An arginine projects from one helix of Escherichia coli 3-keto-L-gulonate-6-phosphate decarboxylase, UlaD, beside an aspartate and about a turn from an alanine and a leucine. This mixed surface lies within the site where a nanobody is modelled. Every structure and binding effect here is computed, not measured.

Target: MSLPMLQVALDNQTMDSAYETTRLIAEEVDIIEVGTILCVGEGVRAVRDLKALYPHKIVLADAKIADAGKILSRMCFEANADWVTVICCADINTAKGALDVAKEFNGDVQIELTGYWTWEQAQQWRDAGIQQVVYHRSRDAQAAGVAWGEADITAIKRLSDMGFKVTVTGGLALEDLPLFKGIPIHVFIAGRSIRDAASPVEAARQFKRSIAELWG

Starting nanobody: EVQLVESGGGLVQPGRSLTLSCAASGFSGDPLAVGWYRQAPGKQRELVAAILRRKILYADSVKGRFTISRDNAKNSIYLQMNSLRPEDTALYYCAIVLEPLTSSGGFRFYTYWGQGTQVTVSS

Backbone model:
């Protein structure tokens, strides 16, 4: 079982703000995510500039593509993104179009499981050749302080058993990681737990150490 | 053919200085970005310093000690390394980022790497 990777989400509005985070912690993570807010605030220029600075890292464009899959994914991949996101509510042909473009660039597509989706859709994604999904803990559960539960673990295991590489996110804290032990998690996304910590560098290192201890 | 050749590495005592140089050739126009990266044994490659268009960015661990500069006339990129510490020991790589010459929508960039020059800081 390979080690889960660590991803940091850059949910900044400007490049200068994003650079303050990457200057501190880029070498401590495997994946630099250009968050949706940064994509809106700076355009695909954010993807281009971050990949130009960190060509040795995976750069993900969290564009949340909902429609115009070929056009929007091409904009991201031509800016040298490694991965892009398609939102789960998108038509299957939007996801297929984005995936076709991704293959031209040796990149990949993640389906972001935000909002309503069905297991029938998940099978359609697998049949289309989609390899990655992003599992979110419910925002209502997060706001209510509801911990990761058995239903989340069961869903993540089922997605993994279908052949997906599963990314886990949604208010993820260091103490949550043991809940996923034994599951071949592809990526953990930590946002505020790292960016807002007293020492973002040490927070990222603690995540990496815990991952190595649990899956190593 | 794009070629990057680093020089100036070596063995030095803590607190000393070194200047790394990178001679770049085989391209036309100004690079989008130039940078120095390093890889210590058992670690992943990391950014040390870069010039991206007009912005200069330093890794936090070297800010105030290292200075990146470039000489466009010579196509050379430099890293002045002052107050060297044992943790600066690494293989140092030069990199440049080139844009295609024309845009018709759908441009990419390409990153080119040198082979590296070793810097070792020890007593």
């Amino acid at each position: 079982m390979s080690l889960p990777m660590l991803q940091v989400a850059l949910d900044n509005q400007t490049m200068d703000s994003a650079y303050e985070t990457t200057r501190l912690i880029a070498e401590e993570v495997d994946i630099i995510e250009v968050g949706t807010i940064l994509c809106v605030g700076e355009g695909v220029r954010a993807v281009r500039d971050l990949k130009a600075l960190y060509p040795h890292k995976i750069v993900l464009a969290d564009a949340k593509i909902a429609d115009a899959g070929k056009i929007l994914s091409r904009m991201c991949f031509e800016a040298n993104a490694d991965w892009v996101t398609v939102i789960c509510c998108a038509d299957i042909n939007t996801a297929k179009g984005a995936l076709d473009v991704a293959k031209e660039f040796n990149g990949d597509v993640q389906i972001e499981l935000t909002g309503y989706w069905t297991w029938e859709q998940a099978q359609q994604w697998r049949d289309a050749g989609i390899q990655q999904v992003v599992y979110h803990r419910s925002r209502d559960a997060q706001a209510a302080g509801v911990a990761w539960g058995e239903a989340d673990i069961t869903a993540i295991k089922r997605l993994s058993d279908m052949g997906f590489k599963v990314t886990v996110t949604g208010g993820l804290a260091l103490e949550d990681l043991p809940l996923f032990k034994g599951i071949p998690i592809h990526v953990f996304i930590a946002g505020r737990s790292i960016r807002d910590a007293a020492s973002p560098v040490e927070a990222a290192r603690q995540f990496k150490r815990s991952i190595a201890e649990l899956w190593g | 053919e794009v070629q990057l050749v680093e020089s100036g590495g070596g063995l030095v005592q803590p607190g000393r200085s070194l200047t790394l140089s990178c001679a770049a050739s085989g391209f036309s126009g100004d690079p989008l970005a130039v940078g120095w990266y390093r890889q210590a044994p058992g670690k992943q490659r990391e950014l040390v310093a870069a010039i991206l268009r007009r912005k200069i960015l330093y890794a936090d661990s070297v800010k105030g000690r290292f200075t990146i500069s470039r000489d466009n006339a010579k196509n050379s990129i430099y890293l002045q390394m002052n107050s060297l510490r044992p943790e600066d020991t690494a293989l140092y790589y030069c990199a440049i980022v080139l844009e295609p010459l024309t845009s018709s929508g759908g441009f990419r960039f390409y990153t080119y790497w040198g082979q590296g020059t070793q810097v070792t800081v020890s007593s």

That arginine is the target's Arg48. Changed residues always belong to the nanobody, and the residues they touch to the target. Each round is compared with the reference, the best design so far, initially the starting nanobody.

Round 1 tries Leu32→Tyr + Leu57→Ala + Phe109→Ile. Leu32 grazes Arg48 and Ala52, Leu57 rests on Tyr19, and Phe109 covers Arg48, Lys51, Ala52 and Asn80. Predicted binding stays about level, so the reference stands. Tyr32 hydrogen-bonds to Arg48 and Asp49, while Ala57 loses Tyr19 and Ile109 loses Lys51; gains and losses may cancel.

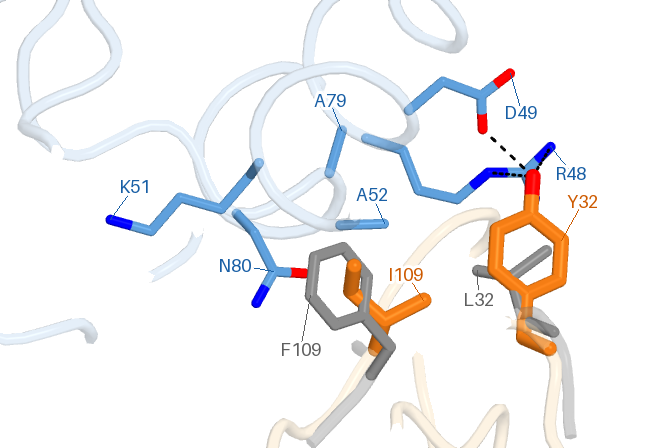
Phe109→Ile and Leu32→Tyr near Arg48, Asp49 and Asn80, with old side chains gray, new ones orange and target residues blue. Throughout, dashed lines are the polar contacts of just the one model drawn; a bond that most other predictions lack is treated as absent in the text.

Round 2 makes Leu57→Ile + Ala59→Gln + Phe109→Thr. In CDR2, Leu57 touches Tyr19 and Ala59 brushes Arg23; in CDR3, Phe109 reaches Arg48 and Asn80. The modelled interaction gets stronger, and this becomes the reference. Ile57 spans Tyr19 and Leu53, Gln59 remains peripheral, and Thr109 trades some packing for another hydrogen bond to Asn80. Either new contact could contribute.

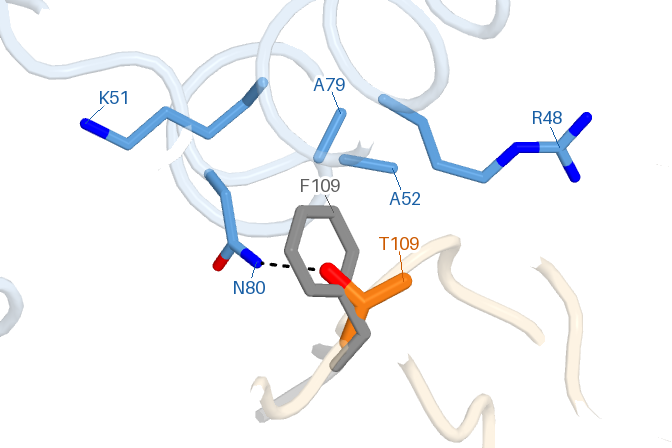
Phe109→Thr beside target Arg48, Lys51 and Asn80.

Round 3 tests Leu32→Lys + Arg53→Gln + Thr109→Leu. All three old residues lie near Arg48, and Thr109 bonds to Asn80. The variant is far less likely to bind, by the model, which cannot place it reliably. Lysine beside Arg48 may be repelled, but no dependable contacts support that guess.

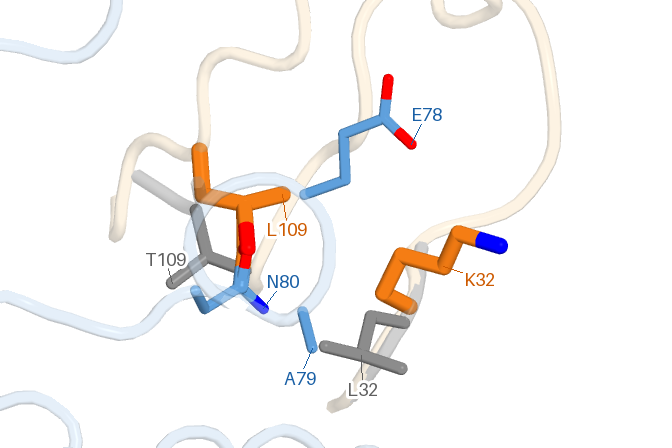
Thr109→Leu and Leu32→Lys with target Glu78, Ala79 and Asn80, the old nanobody overlaid on the new pose.

Round 4 brings Arg53→Gly + Ile57→Phe + Thr109→Tyr. Arg53 faces the similarly charged Arg48, Ile57 touches Tyr19 and Leu53, and Thr109 meets Arg48 and Asn80. Predicted binding hardly moves, and nothing is kept. Phe57 retains both partners, and Tyr109 preserves Arg48 packing and the backbone bond to Asn80, suggesting both positions accommodate rings.

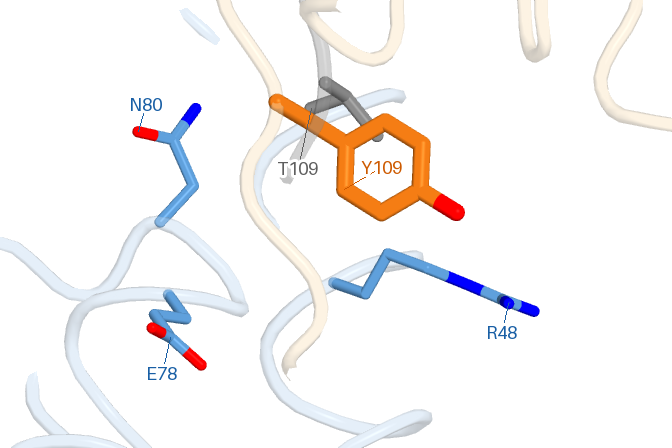
Thr109→Tyr beside target Arg48, Glu78 and Asn80.

Round 5 combines Leu52→Phe + Phe107→Lys + Thr111→Tyr. Leu52 sits against Asp49 and Leu53, Phe107 against Val44, Arg45, Arg48 and Ala79, and Thr111 against Pro55. These changes are predicted to diminish binding sharply. Both new rings add contacts, but Lys107 loses its packing. Crowding, or positive charge near the target's arginines, could be responsible.

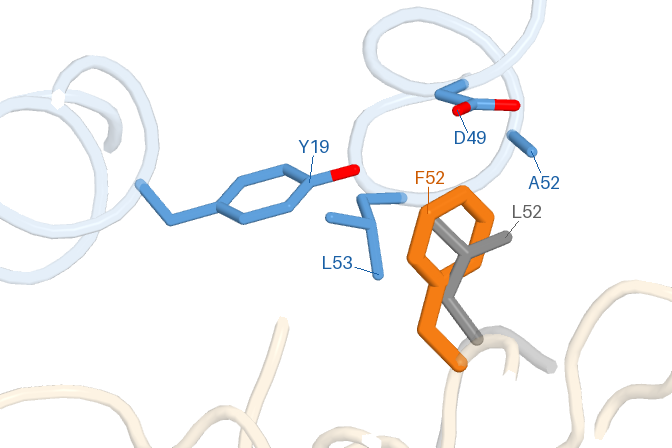
Leu52→Phe among target Tyr19, Asp49 and Leu53.

Round 6 introduces Arg54→Ser + Lys55→Phe + Ile57→Met. Arg54 has no lasting partner, Lys55 pairs with Asp16 and touches Tyr19, and Ile57 spans Tyr19 and Leu53. The set is predicted to boost binding and is carried forward. Phe55 and Met57 both lie against Tyr19, with Met57 also reaching Arg23. Nonpolar packing around the tyrosine may outweigh the lost salt bridge.

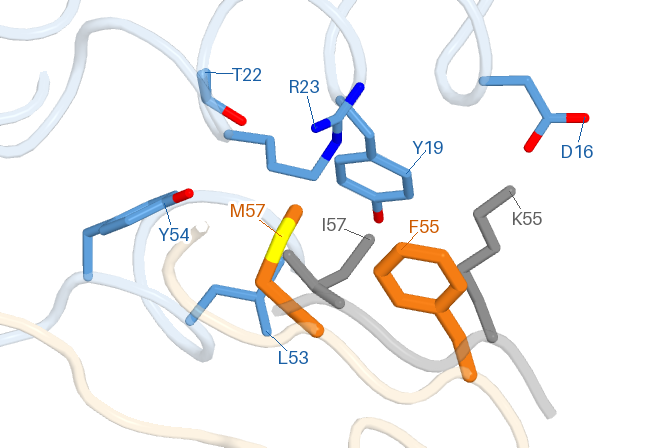
Ile57→Met and Lys55→Phe around target Asp16, Tyr19 and Arg23.

Round 7 applies Ser28→Thr + Phe107→Ser + Thr109→Tyr. Ser28 is unengaged, Phe107 covers the patch around target Arg45, and Thr109 meets Arg48 and Asn80. By the model, this design is more likely to bind, making it the reference. Ser107 only skims Glu78, Tyr109 lies on Arg48, and the nanobody's Arg108 gains a hydrogen bond to Asn80. Tyr109 also appeared in neutral round 4, so the benefit may depend on the combination.

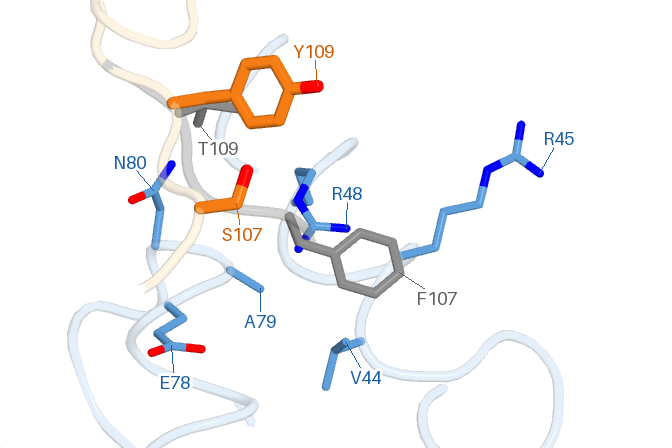
Thr109→Tyr and Phe107→Ser near target Arg45, Arg48 and Asn80.

Round 8 tries Gly29→Val + Gln59→Ala + Glu99→Arg. Of these, only Gln59 touches the target, lightly, at Glu27. The modelled interaction is essentially unchanged, and the reference stays. None of the replacements finds a stable partner, which probably explains the indifference.

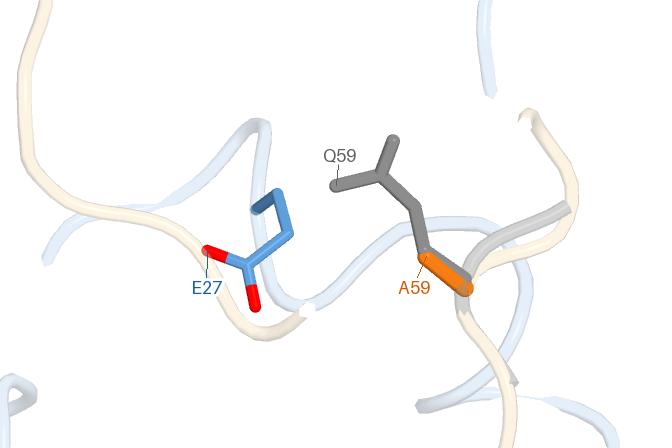
Gln59→Ala beside target Glu27.

Round 9 makes Asp30→Glu + Met57→Leu + Ser107→Thr. Asp30 is unengaged, Met57 now spans Tyr19, Arg23 and Leu53, and Ser107 brushes Glu78. The variant is about as likely to bind, by the model, and is set aside. Leu57 keeps only Arg23 and Thr107 stays marginal, so some lost packing appears tolerable.

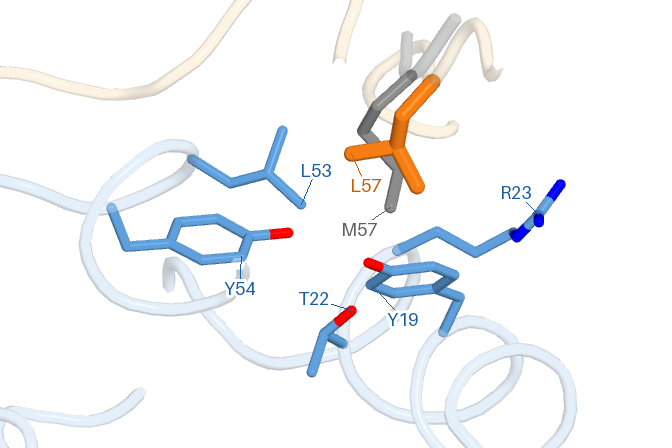
Met57→Leu near target Tyr19, Arg23 and Leu53.

Round 10 tests Leu32→Tyr + Met57→Phe + Arg108→Tyr. Leu32 rests on Arg48 and Ala52, Met57 occupies the Tyr19 patch, and Arg108 touches Asn80 and Phe105. The modelled interaction gets weaker. Tyr32 bonds to Asp49, Phe57 adds Tyr54, and Tyr108 bonds to Glu78 instead of Asn80. The first two changes appeared in neutral rounds, which tentatively implicates losing Arg108.

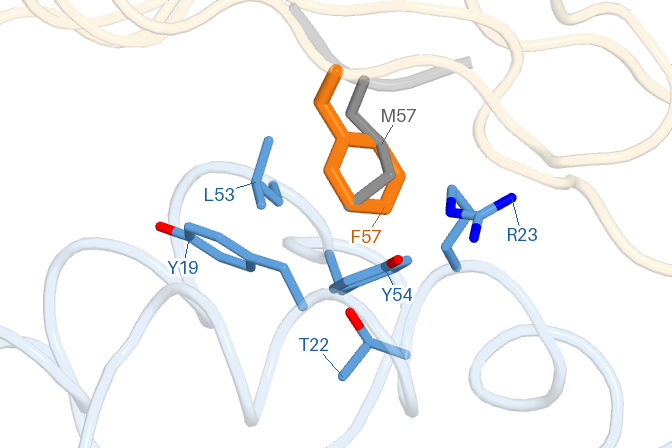
Met57→Phe among target Tyr19, Arg23, Leu53 and Tyr54.

Round 11 brings Val97→Asp + Arg108→Lys + Thr111→Met. Val97 contacts Ala52, Arg108 meets Asn80 and Phe105, and Thr111 touches Pro55. Together they are predicted to diminish binding. Asp97 and Lys108 form salt bridges with Arg48 and Asp82 respectively, and Met111 keeps Pro55, but nanobody Asp60 loses Arg23. New ion pairs may not repay the cost of stripping water from their charges.

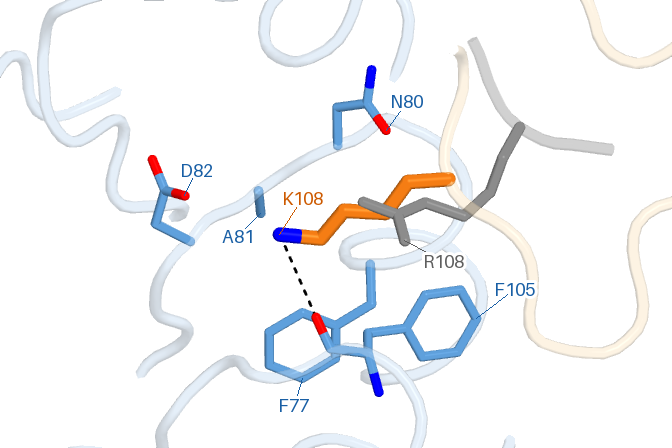
Arg108→Lys near target Asn80, Asp82 and Phe105, the old nanobody overlaid on the new pose.

Round 12 combines Met57→Ile + Leu101→Ala + Ser107→Tyr. Met57 covers the Tyr19 patch, Leu101 has no regular partner, and Ser107 grazes Glu78. The result is less likely to bind, by the model. Ile57 loses Tyr19, Tyr107 adds nothing, and nanobody Asp60 loses its salt bridge. Round 9 tolerated similar losses, so the contacts leave this unexplained.

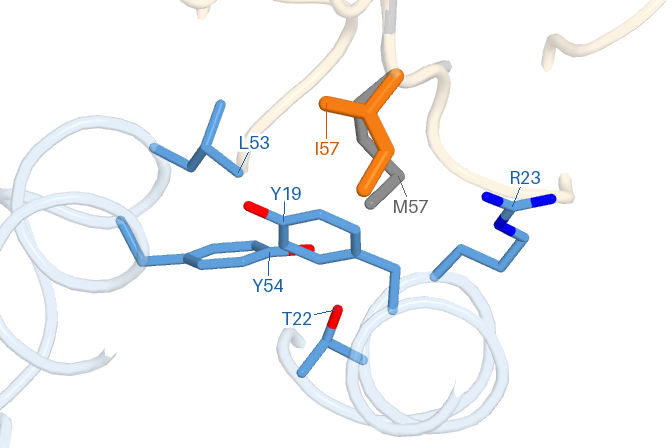
Met57→Ile beside target Tyr19, Arg23 and Leu53.

Round 13 introduces Arg53→Gly + Phe55→Leu + Tyr110→Arg. Arg53 pairs with Asp49 close to target Arg45, Phe55 touches Tyr19, and Tyr110 is unengaged. Predicted binding holds steady, as does the reference. Leu55 packs against Tyr19 and Leu53, while Arg110 finds no partner. Removing Arg53 sacrifices an attraction and relieves a repulsion, perhaps an even trade.

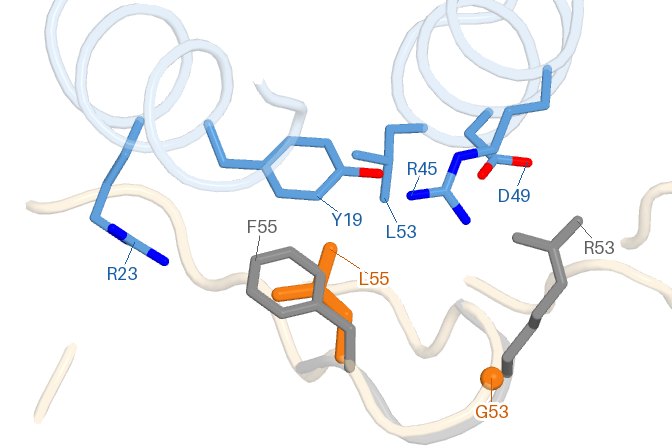
Phe55→Leu and Arg53→Gly near target Tyr19, Arg45 and Asp49.

Round 14 applies Leu52→His + Phe55→Tyr + Arg108→Tyr. Leu52 lies on Asp49 and Leu53, Phe55 on Tyr19, and Arg108 by Asn80 and Phe105. The modelled interaction gets much weaker. His52 bonds to Asp49 and Tyr55 keeps Tyr19, but Tyr108 loses Asn80. A polar ring against Leu53 may compound the loss of Arg108.

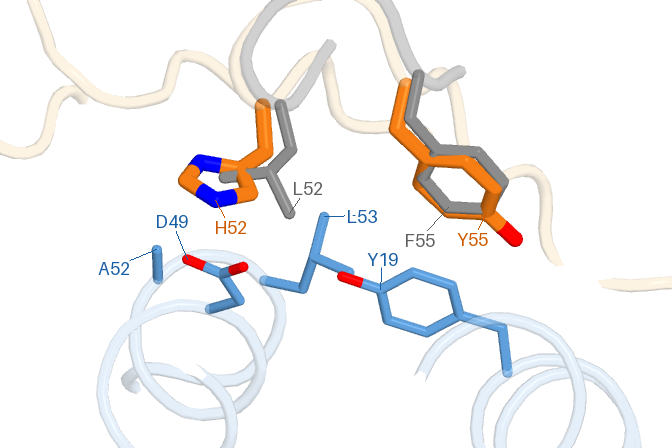
Leu52→His and Phe55→Tyr among target Tyr19, Asp49 and Leu53.

Round 15 tries Ala33→Leu + Arg53→Gly + Phe55→Leu. Ala33 skims Ala52, Arg53 pairs with Asp49, and Phe55 rests on Tyr19. The model finds binding about equally likely, and the changes are dropped. Leu55 keeps Tyr19, and Leu33 reaches Ala52 and Leu53 as nanobody Leu52 loses the latter, apparently just redistributing the packing.

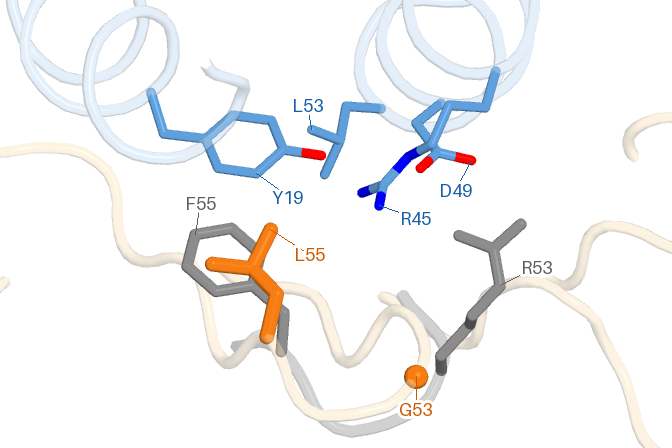
Phe55→Leu and Arg53→Gly with target Tyr19, Asp49 and Leu53.

Round 16 makes Arg53→Gln + Phe55→Arg + Met57→Lys. Arg53 engages Asp49, while Phe55 and Met57 share Tyr19. This is predicted to diminish binding greatly. Gln53 makes only glancing contact, Arg55 leaves Tyr19 to pair with Asp16 near target Arg45, and Lys57 lies on Tyr19 and Leu53. Two positive charges probably suit this nonpolar, arginine-flanked patch poorly.

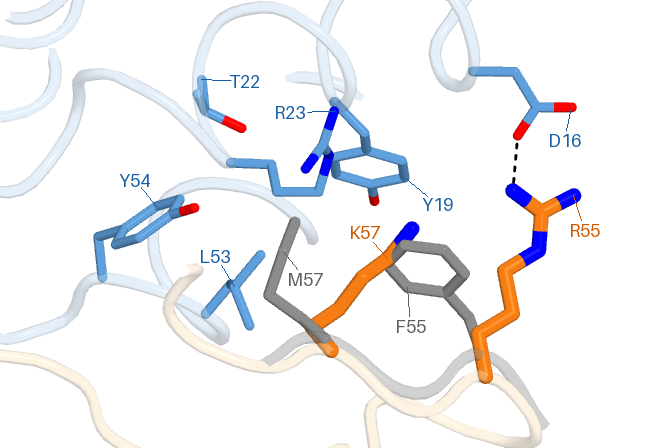
Met57→Lys and Phe55→Arg around target Asp16, Tyr19 and Arg23.

Round 17 tests Leu52→Asn + Gly106→Ser + Arg108→Gln. Leu52 contacts Asp49 and Leu53, Gly106 brushes Glu78, and Arg108 meets Asn80 and Phe105. By the model, binding becomes far less likely. No trustworthy arrangement emerges, though losing both Leu52 and Arg108, as in round 14, is a plausible cause.

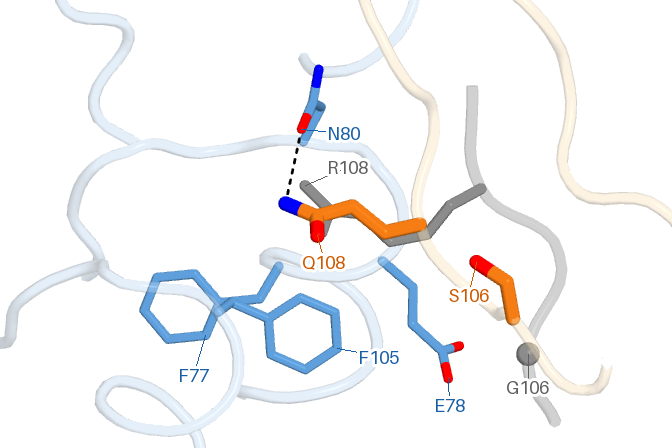
Arg108→Gln and Gly106→Ser with target Glu78, Asn80 and Phe105.

Round 18 combines Met57→Trp + Tyr109→Asp + Thr111→Lys. Met57 covers the Tyr19 patch, Tyr109 meets Arg48 and Asn80, and Thr111 touches Pro55. The modelled interaction gets weaker. Trp57 keeps methionine's partners, but Asp109 disengages and Lys111 approaches target Lys51. Lost packing and charge repulsion may both contribute.

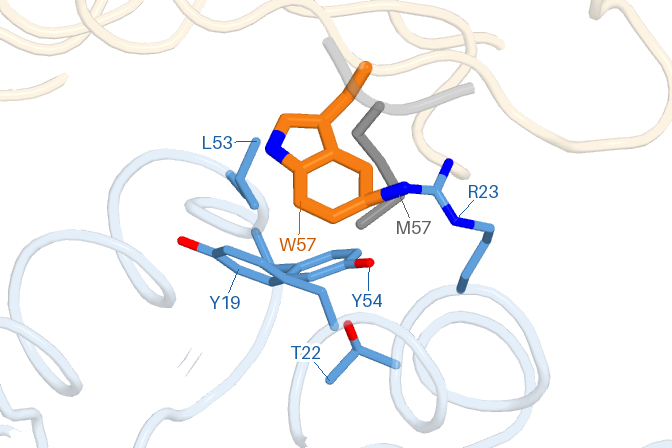
Met57→Trp among target Tyr19, Arg23 and Leu53.

The best design comes from round 7 and is far more likely to bind than the start, by the model. It carries Ser28→Thr + Arg54→Ser + Lys55→Phe + Leu57→Met + Ala59→Gln + Phe107→Ser + Phe109→Tyr.

Final nanobody: EVQLVESGGGLVQPGRSLTLSCAASGFTGDPLAVGWYRQAPGKQRELVAAILRSFIMYQDSVKGRFTISRDNAKNSIYLQMNSLRPEDTALYYCAIVLEPLTSSGGSRYYTYWGQGTQVTVSS

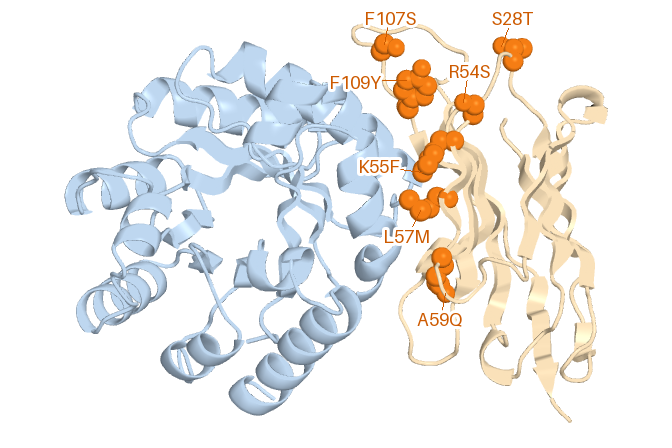
The final complex, with the target pale blue, the nanobody pale orange and side chains differing from the start as orange spheres.

The predictions favor a nonpolar CDR2 face over target Tyr19 and Leu53: leucine at nanobody position 52, phenylalanine or leucine at 55, and methionine or leucine at 57. In CDR3 they favor Arg108 against target Asn80 and Phe105, and an uncharged residue at 109 that packs against Arg48 while its backbone bonds to Asn80. The nanobody's Leu32 and Val97 cover Ala52, its Tyr37, Thr111 and Trp113 surround Pro55, and its Asp60 pairs with Arg23.

Because changes come in groups, individual preferences remain inferences. With that caution, the predictions favor avoiding polar or aromatic replacements for Leu52, substitutions of Arg108, larger residues at 111, and positive charges at both 55 and 57, even where these offer a new hydrogen bond or salt bridge.